Swapping loop residues in a nanobody against a DUF7660 protein

The starting design was a 125-residue nanobody with no well-defined place on its target, a DUF7660 domain-containing protein from Ornithobacterium rhinotracheale. All structures and binding changes here were computed, not measured in the lab.

Target, possibly one domain of the protein: MKTDNIYEFAKKVTSKQDFIQFLTFLIDDYKNKNDWVNDTIDLFLDGMMGYIQDSLTDEISWKNLTEIFLAAKVYE

Starting nanobody: QVQLVESGGGSVQAGGSLRLSCVASGDTFSIKTVGWFRQAPGKEREGVAALLIAVELTYYADSVKGRFTVSLDNAKNTVYLQMNSLKPEDTALYYCAASLRARRRIDSPDEYAYWGQGTQVTVSA

In silico complex, binder last:
Amino acid sequence: MKTDNIYEFAKKVTSKQDFIQFLTFLIDDYKNKNDWVNDTIDLFLDGMMGYIQDSLTDEISWKNLTEIFLAAKVYE
Amino acid sequence: QVQLVESGGGSVQAGGSLRLSCVASGDTFSIKTVGWFRQAPGKEREGVAALLIAVELTYYADSVKGRFTVSLDNAKNTVYLQMNSLKPEDTALYYCAASLRARRRIDSPDEYAYWGQGTQVTVSA
């Protein structure tokens, strides 16, 4: 079993509680520098904006929000 | 290094279905994006579909939207392209490609560093 499986957890997020747990994992992921490309707040926000622009939906869900935050980490 | 091998090509009549596979080996944990491209004789290679693995963002060319679906089996390091309602115009050599970056313009061949040899798809009337 892989120790930092944030990507697999994110696929299962459906609730507020899942999203809160995801944020806990994302904070730890950042502290451990697990392949962060957008590692300043301005880069993270730009990545988030780019991903949202490419997405098809105008609706927000806990799952969609999780995907946005994960993409913001790396989306160039 | 990453190696990609496509399979599942063949001949089918119009309206039929095929599923292509792209098996990745080597440094597969570093792959961020997989794209499917095709090239018909006398034409430029064009993007067909792509997948940003981490968040499953998908891209489909307008010509295949609604008919083609990309999916991932991470346990097998395999990306699939399910092709339904095939048309003669879908006849081409199909390639999978991989990028170590999650980048915009995921339909551009220039964004991909690793390529398979291709698998032929032929659709007859």
């Amino acid at each position: 079993m892989k120790t930092d499986n944030i990507y697999e957890f994110a696929k299962k997020v459906t609730s507020k509680q899942d999203f809160i747990q995801f944020l806990t994992f994302l904070i730890d992921d950042y502290k451990n520098k697990n392949d962060w490309v957008n590692d300043t707040i301005d880069l993270f926000l730009d990545g988030m904006m780019g991903y949202i622009q490419d997405s098809l939906t105008d609706e927000i869900s806990w799952k969609n929000l999780t995907e946005i935050f994960l993409a913001a980490k790396v989306y160039e | 290094q990453v190696q990609l091998v496509e399979s599942g090509g063949g001949s089918v009549q119009a309206g039929g279905s095929l599923r292509l596979s792209c098996v990745a080996s080597g440094d597969t944990f570093s792959i961020k994006t997989v794209g499917w491209f095709r090239q018909a004789p006398g034409k430029e290679r064009e993007g067909v579909a792509a997948l940003l693995i981490a968040v499953e963002l998908t891209y489909y060319a307008d010509s295949v939207k609604g008919r083609f679906t990309v999916s991932l089996d991470n346990a097998k390091n395999t990306v699939y392209l399910q092709m339904n309602s095939l048309k003669p115009e879908d006849t081409a050599l199909y390639y999978c490609a991989a990028s170590l970056r999650a980048r915009r313009r995921i339909d551009s061949p220039d964004e991909y560093a690793y390529w398979g040899q291709g698998t032929q798809v032929t659709v007859s009337a």

Numbering runs sequentially along each chain, rather than following an antibody scheme. Every swap was in the binder, and each mutant was built from and compared with the best design so far.

The first mutant paired L52F in CDR2 with R104K in CDR3, where neither original residue had a known partner. Predicted affinity went down. The binder still had no clear position, so the cost of a larger hydrophobe and a different positive side chain could not be traced to contacts.

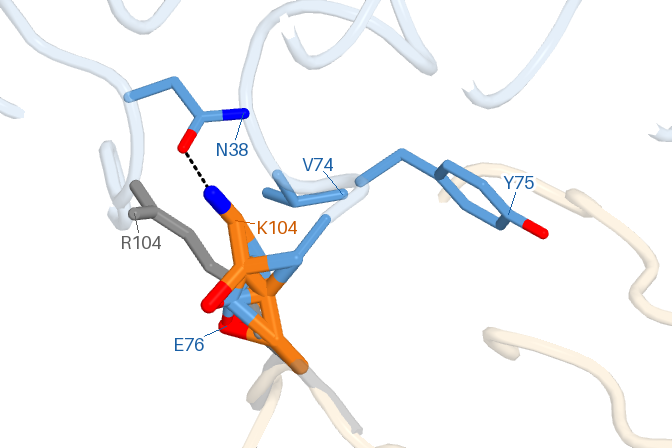
R104K near target N38, V74, Y75 and E76, with the old binder laid onto the new pose (old side chain gray, new orange, target blue). The close-ups each come from a single predicted structure, whose polar contacts are dashed; a bond that most other predictions lack is treated as absent in the text.

V55R and E56Y replaced two CDR2 neighbors, also without assignable contacts. When they were introduced, modelled binding declined. They added bulk and made the loop more positive, but the placement stayed too uncertain to say which mattered.

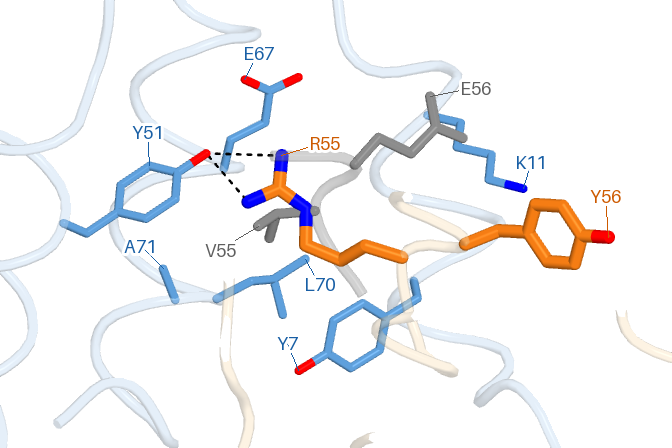
V55R and E56Y with target Y7, K11, Y51 and E67.

A54P and L57I changed the same unplaced loop. Given these, the binder was expected to bind about as before. Proline restricts the backbone and isoleucine branches closer to it than leucine does, but neither settled the complex, and the starting design was kept.

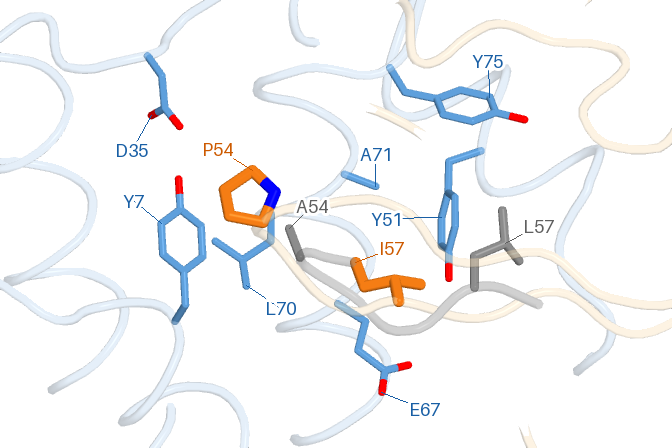
A54P and L57I with target Y7, Y51, L70 and A71.

L52R and L57N made two CDR2 leucines polar, again with no known contacts at stake. This mutant was predicted to bind less readily. Losing hydrophobic surface may have hurt, although there was no reliable structure to check that against.

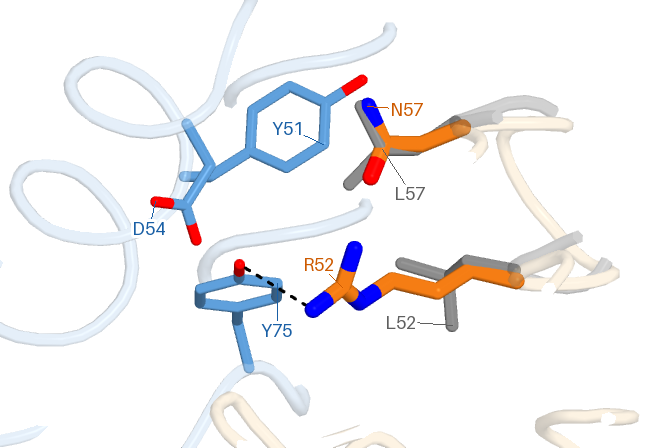
L52R and L57N with target Y51, D54 and Y75.

V55G in CDR2 and A102R in CDR3 replaced two small nonpolar residues whose partners were unknown. The variant showed a loss in computed affinity. It traded one side chain for flexibility and another for length and charge, and remained unplaced.

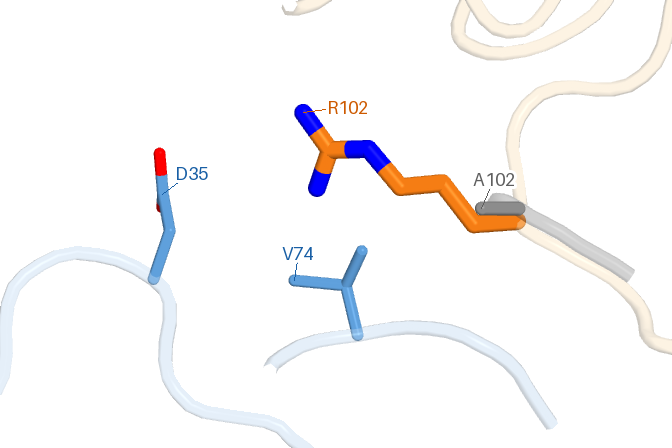
A102R with target D35 and V74.

R101E and R103K altered two CDR3 arginines, neither yet placed against the target. The pair compromised predicted affinity. A charge reversal could be unwelcome against a protein with many acidic residues, but no dependable contacts emerged to support that.

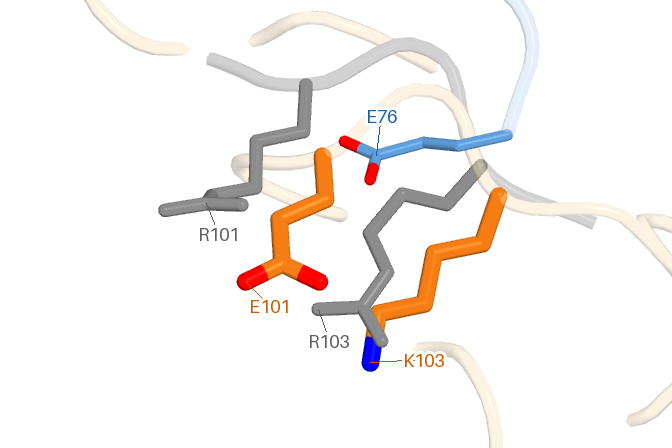
R101E and R103K with target E76.

L52Y and V55R put larger, more polar side chains at two CDR2 positions still lacking defined partners. Modelled affinity was down. The binding geometry stayed unresolved, leaving the loss unexplained.

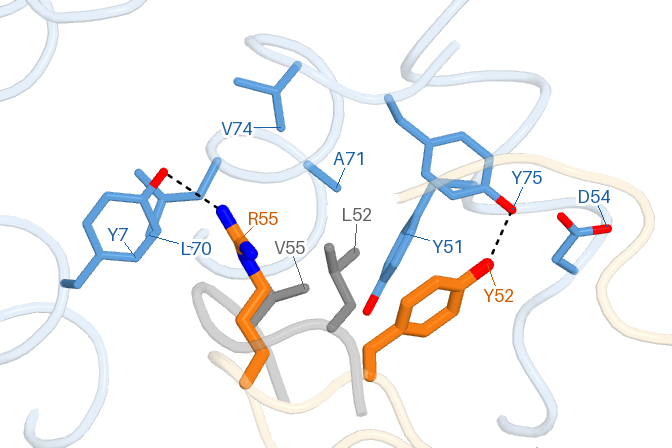
L52Y and V55R with target Y7, Y51, V74 and Y75.

A54V and V55W enlarged two unplaced CDR2 residues while keeping them hydrophobic. With these in the starting design, predicted binding declined. Extra greasy bulk did not anchor the loop, and no trustworthy structure showed why.

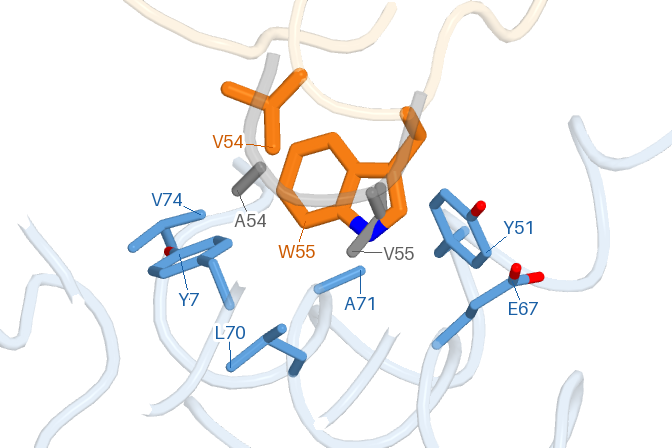
A54V and V55W with target Y7, L70, A71 and V74.

F29E in CDR1 and R104L in CDR3 likewise replaced residues without known contacts. Given both, the binder was expected to bind far better, and this became the best design so far. It now had a defined position, with CDR2 against a largely hydrophobic helical surface and CDR3 along the target's C-terminal end. Binder L104 hydrogen-bonded through its backbone to target Y75, while binder E29 made no lasting contact. A backbone bond does not require leucine, so the gain may have come from loop shape or the lower positive charge. The two swaps could not be credited separately.

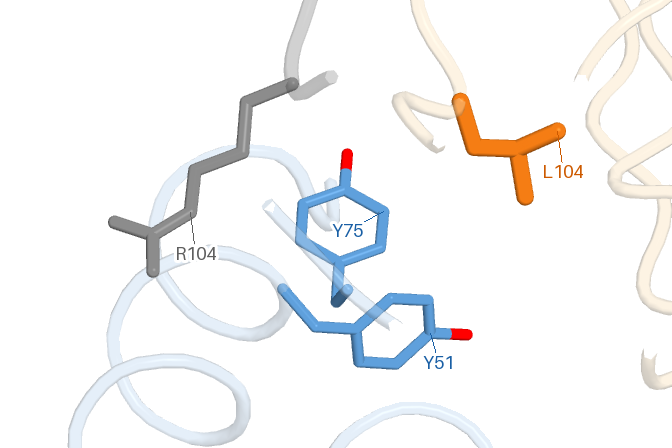
R104L with target Y51 and Y75, the old binder laid onto the new pose.

L52Y and V55S came next. Binder L52 had rested against target V74 and Y75, and binder V55 against target Y7, L70 and V74. The mutant was predicted to bind far less readily, and its position became uncertain again. Serine offers little to a hydrophobic patch and tyrosine may have been too large, so either or both could have unseated CDR2.

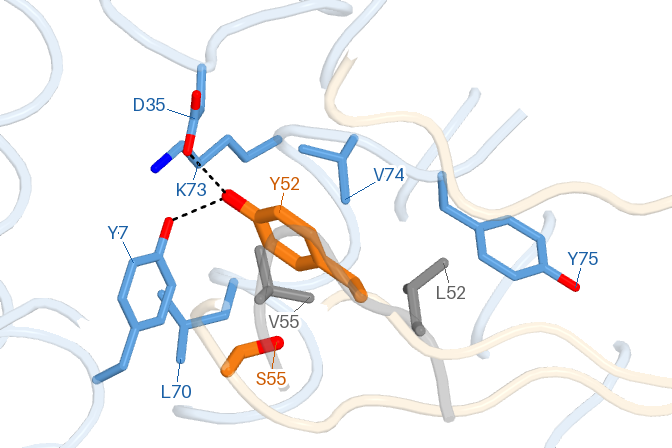
L52Y and V55S with target Y7, L70, V74 and Y75.

L52V alone shortened the leucine lying against target V74 and Y75. This variant lost computed affinity, and the valine only grazed those residues. CDR3 contacts shifted too: binder R101 traded its salt bridge with target E76 for a bond to that residue's backbone, binder A102 moved its packing from target E76 to V74, and binder R103 gained a salt bridge with target D54. Leucine's extra reach probably mattered.

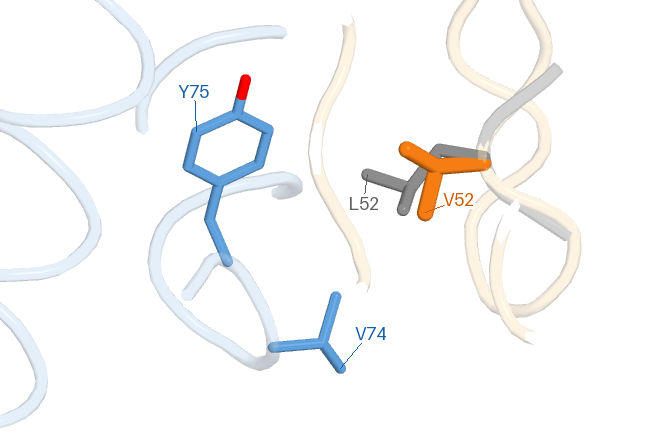
L52V with target V74 and Y75.

A102Q replaced a CDR3 alanine that touched target E76 and made two backbone hydrogen bonds to it. The swap left predicted affinity about unchanged and was not kept. Glutamine preserved those contacts and added one with target V74, while binder R103 gained a salt bridge with target D54. The position seemed to work mainly through its backbone.

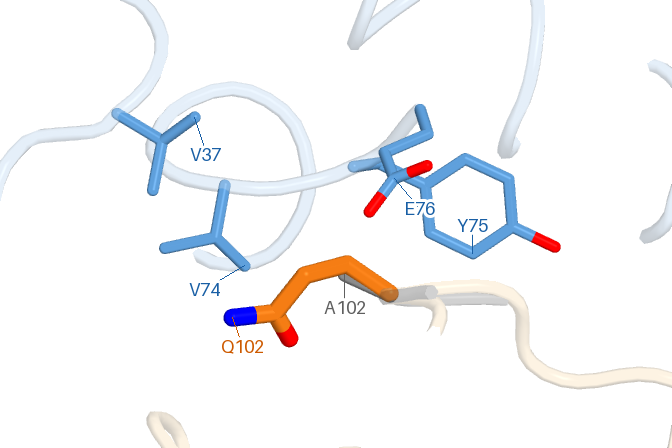
A102Q with target V37, V74, Y75 and E76.

E56R reversed a CDR2 charge. The glutamate had formed a salt bridge with target K11 but also sat close to the negative target E8. Predicted affinity went up, making this the best design so far. The arginine lay against target Y7. Relief from repulsion, perhaps helped by that ring contact, apparently outweighed the lost salt bridge.

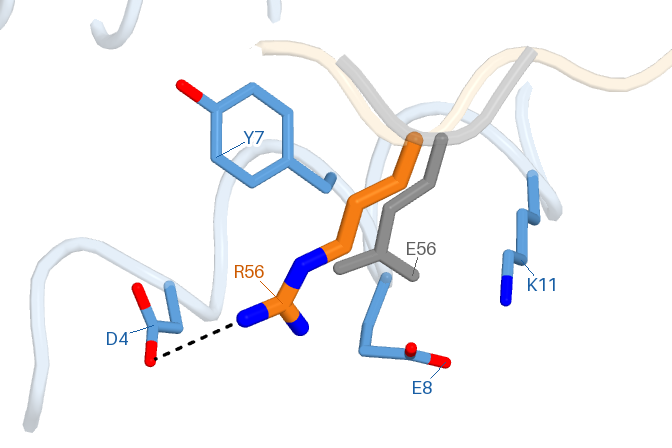
E56R with target D4, Y7, E8 and K11.

R56E and L104K replaced the arginine against target Y7 and the leucine whose backbone bonded to target Y75. When they were introduced, modelled binding declined sharply. Binder E56 touched target Y7 but was again near E8, and binder K104 kept the backbone bond. Binder A54 lost its packing with target V74, and binder A102 its packing with target E76. The drop was larger than the gain from E56R, suggesting that lysine at 104 carried its own cost.

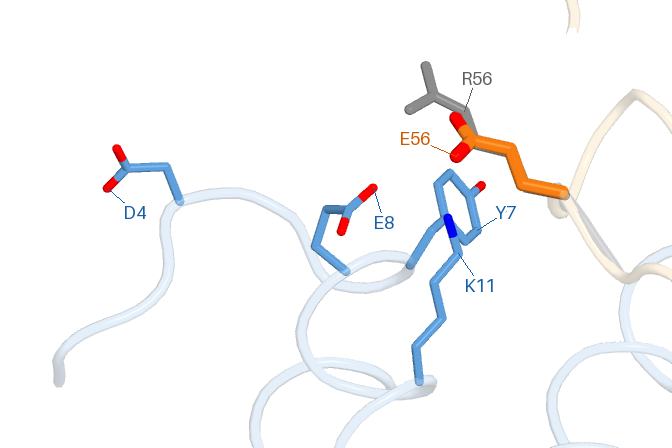
R56E with target D4, Y7, E8 and K11.

R56G and L57N removed the same arginine and a leucine nestled among target Y51, E67, L70 and A71. Given these, the binder was expected to bind far worse. Glycine made no lasting contact, and asparagine touched and hydrogen-bonded to target Y51. The binder shifted, its framework N74 meeting target M1 while its L52, A54 and V55 all left target V74. Weakening two adjacent contacts at once probably let the loop slide.

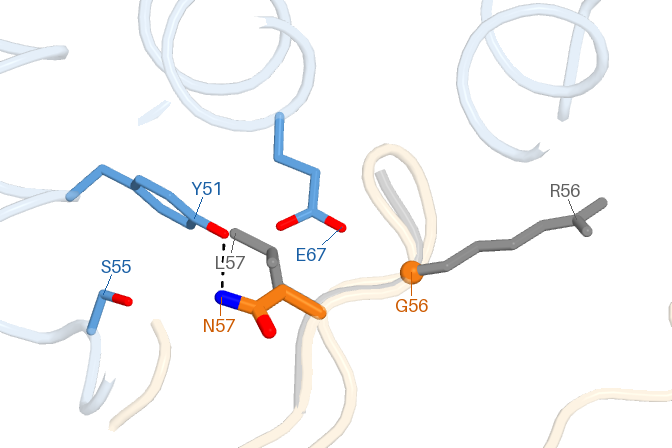
R56G and L57N with target Y51, S55 and E67, the old binder laid onto the new pose.

A54G and R56G stripped two CDR2 side chains. Binder A54 had touched target V74 and bonded through its backbone to target Y7, the ring beside binder R56. The mutant was predicted to bind less readily. Binder G54 only brushed target Y7, and G56 held nothing steadily. Binder L52 also lost target V74, and binder V55 and L57 lost target L70, suggesting that two glycines loosened the whole loop.

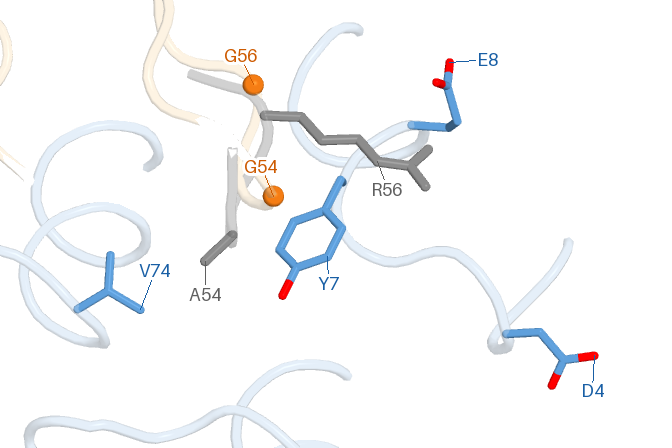
A54G and R56G with target D4, Y7, E8 and V74.

Y59T in CDR2 replaced a tyrosine resting on target L56, and S99L in CDR3 replaced a serine with no stable target contact. The variant gained computed affinity and became the best design so far. Threonine hardly reached target L56, and leucine found no steady partner, so the contacts did not explain the gain. Either swap might have helped indirectly by supporting the loops.

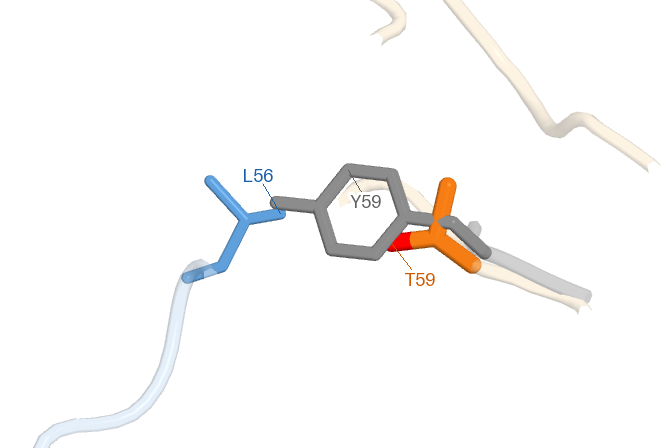
Y59T with target L56.

L57N was then paired with D110E. Binder L57 had lain against target E67, L70 and A71, while D110 in CDR3 had no regular partner. The pair roughly spared predicted affinity and was not kept. Binder E110 stayed out of contact, but N57 touched target Y51 and hydrogen-bonded to target Y51 and S55. The binder shifted, gaining contacts from its E29, I31 and L52 to target K2, M1 and Y51, respectively. Binder A54 lost its bond to target Y7, and binder V55 left target Y7 and V74. The new contacts may have offset the losses, so leucine at 57 did not look indispensable.

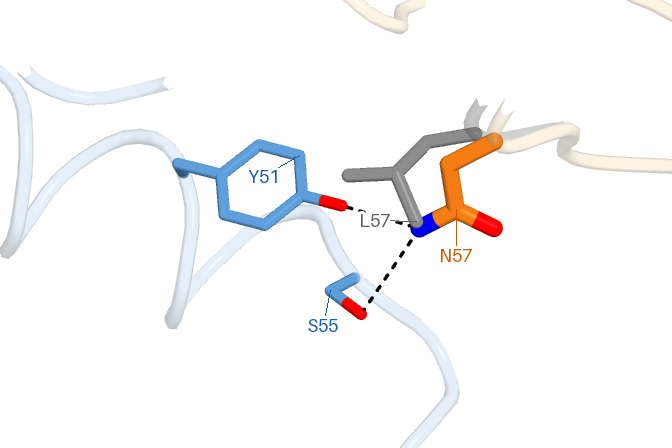
L57N with target Y51 and S55, the old binder laid onto the new pose.

The best design overall carried F29E, E56R, Y59T, S99L and R104L. It had a confidently modelled interface and was predicted to bind far better than the start.

Final nanobody: QVQLVESGGGSVQAGGSLRLSCVASGDTESIKTVGWFRQAPGKEREGVAALLIAVRLTTYADSVKGRFTVSLDNAKNTVYLQMNSLKPEDTALYYCAALLRARLRIDSPDEYAYWGQGTQVTVSA

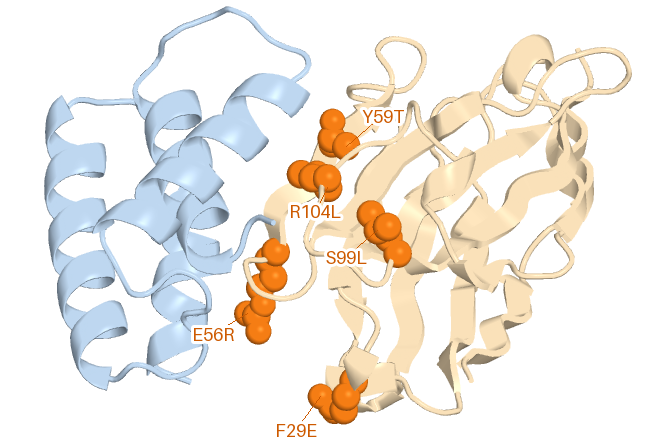
The final complex, target pale blue and binder pale orange, with side chains that differ from the start as orange spheres.

Against this target, the predictions favor a CDR2 with small to medium hydrophobic side chains. Binder L52 covers target V74 and Y75, A54 touches target V74 and bonds through its backbone to target Y7, and V55 spans target Y7, L70 and V74. Binder L57 covers target E67, L70 and A71, though asparagine there was tolerated in one shifted complex. At binder position 56, near target Y7 and E8, arginine is favored over glutamate.

CDR3 supplies most of the polar contacts. Binder R103 and R105 form salt bridges with target D54, R103 also lies against target Y75, and binder R101 bonds to the backbone of target E76. The backbones of binder A102 and L104 bond to target E76 and Y75, respectively, with glutamine also tolerated at 102. Binder E29, T59 and L99 arrived in favorable pairs, but their individual value is unknown.

The predictions argue against shortening binder L52 or putting an acid at 56. With less certainty, because these swaps came in pairs, they also disfavor aromatics at 52, glycines at 54 to 56, polar or bulky residues at 55, and a positive side chain at 104.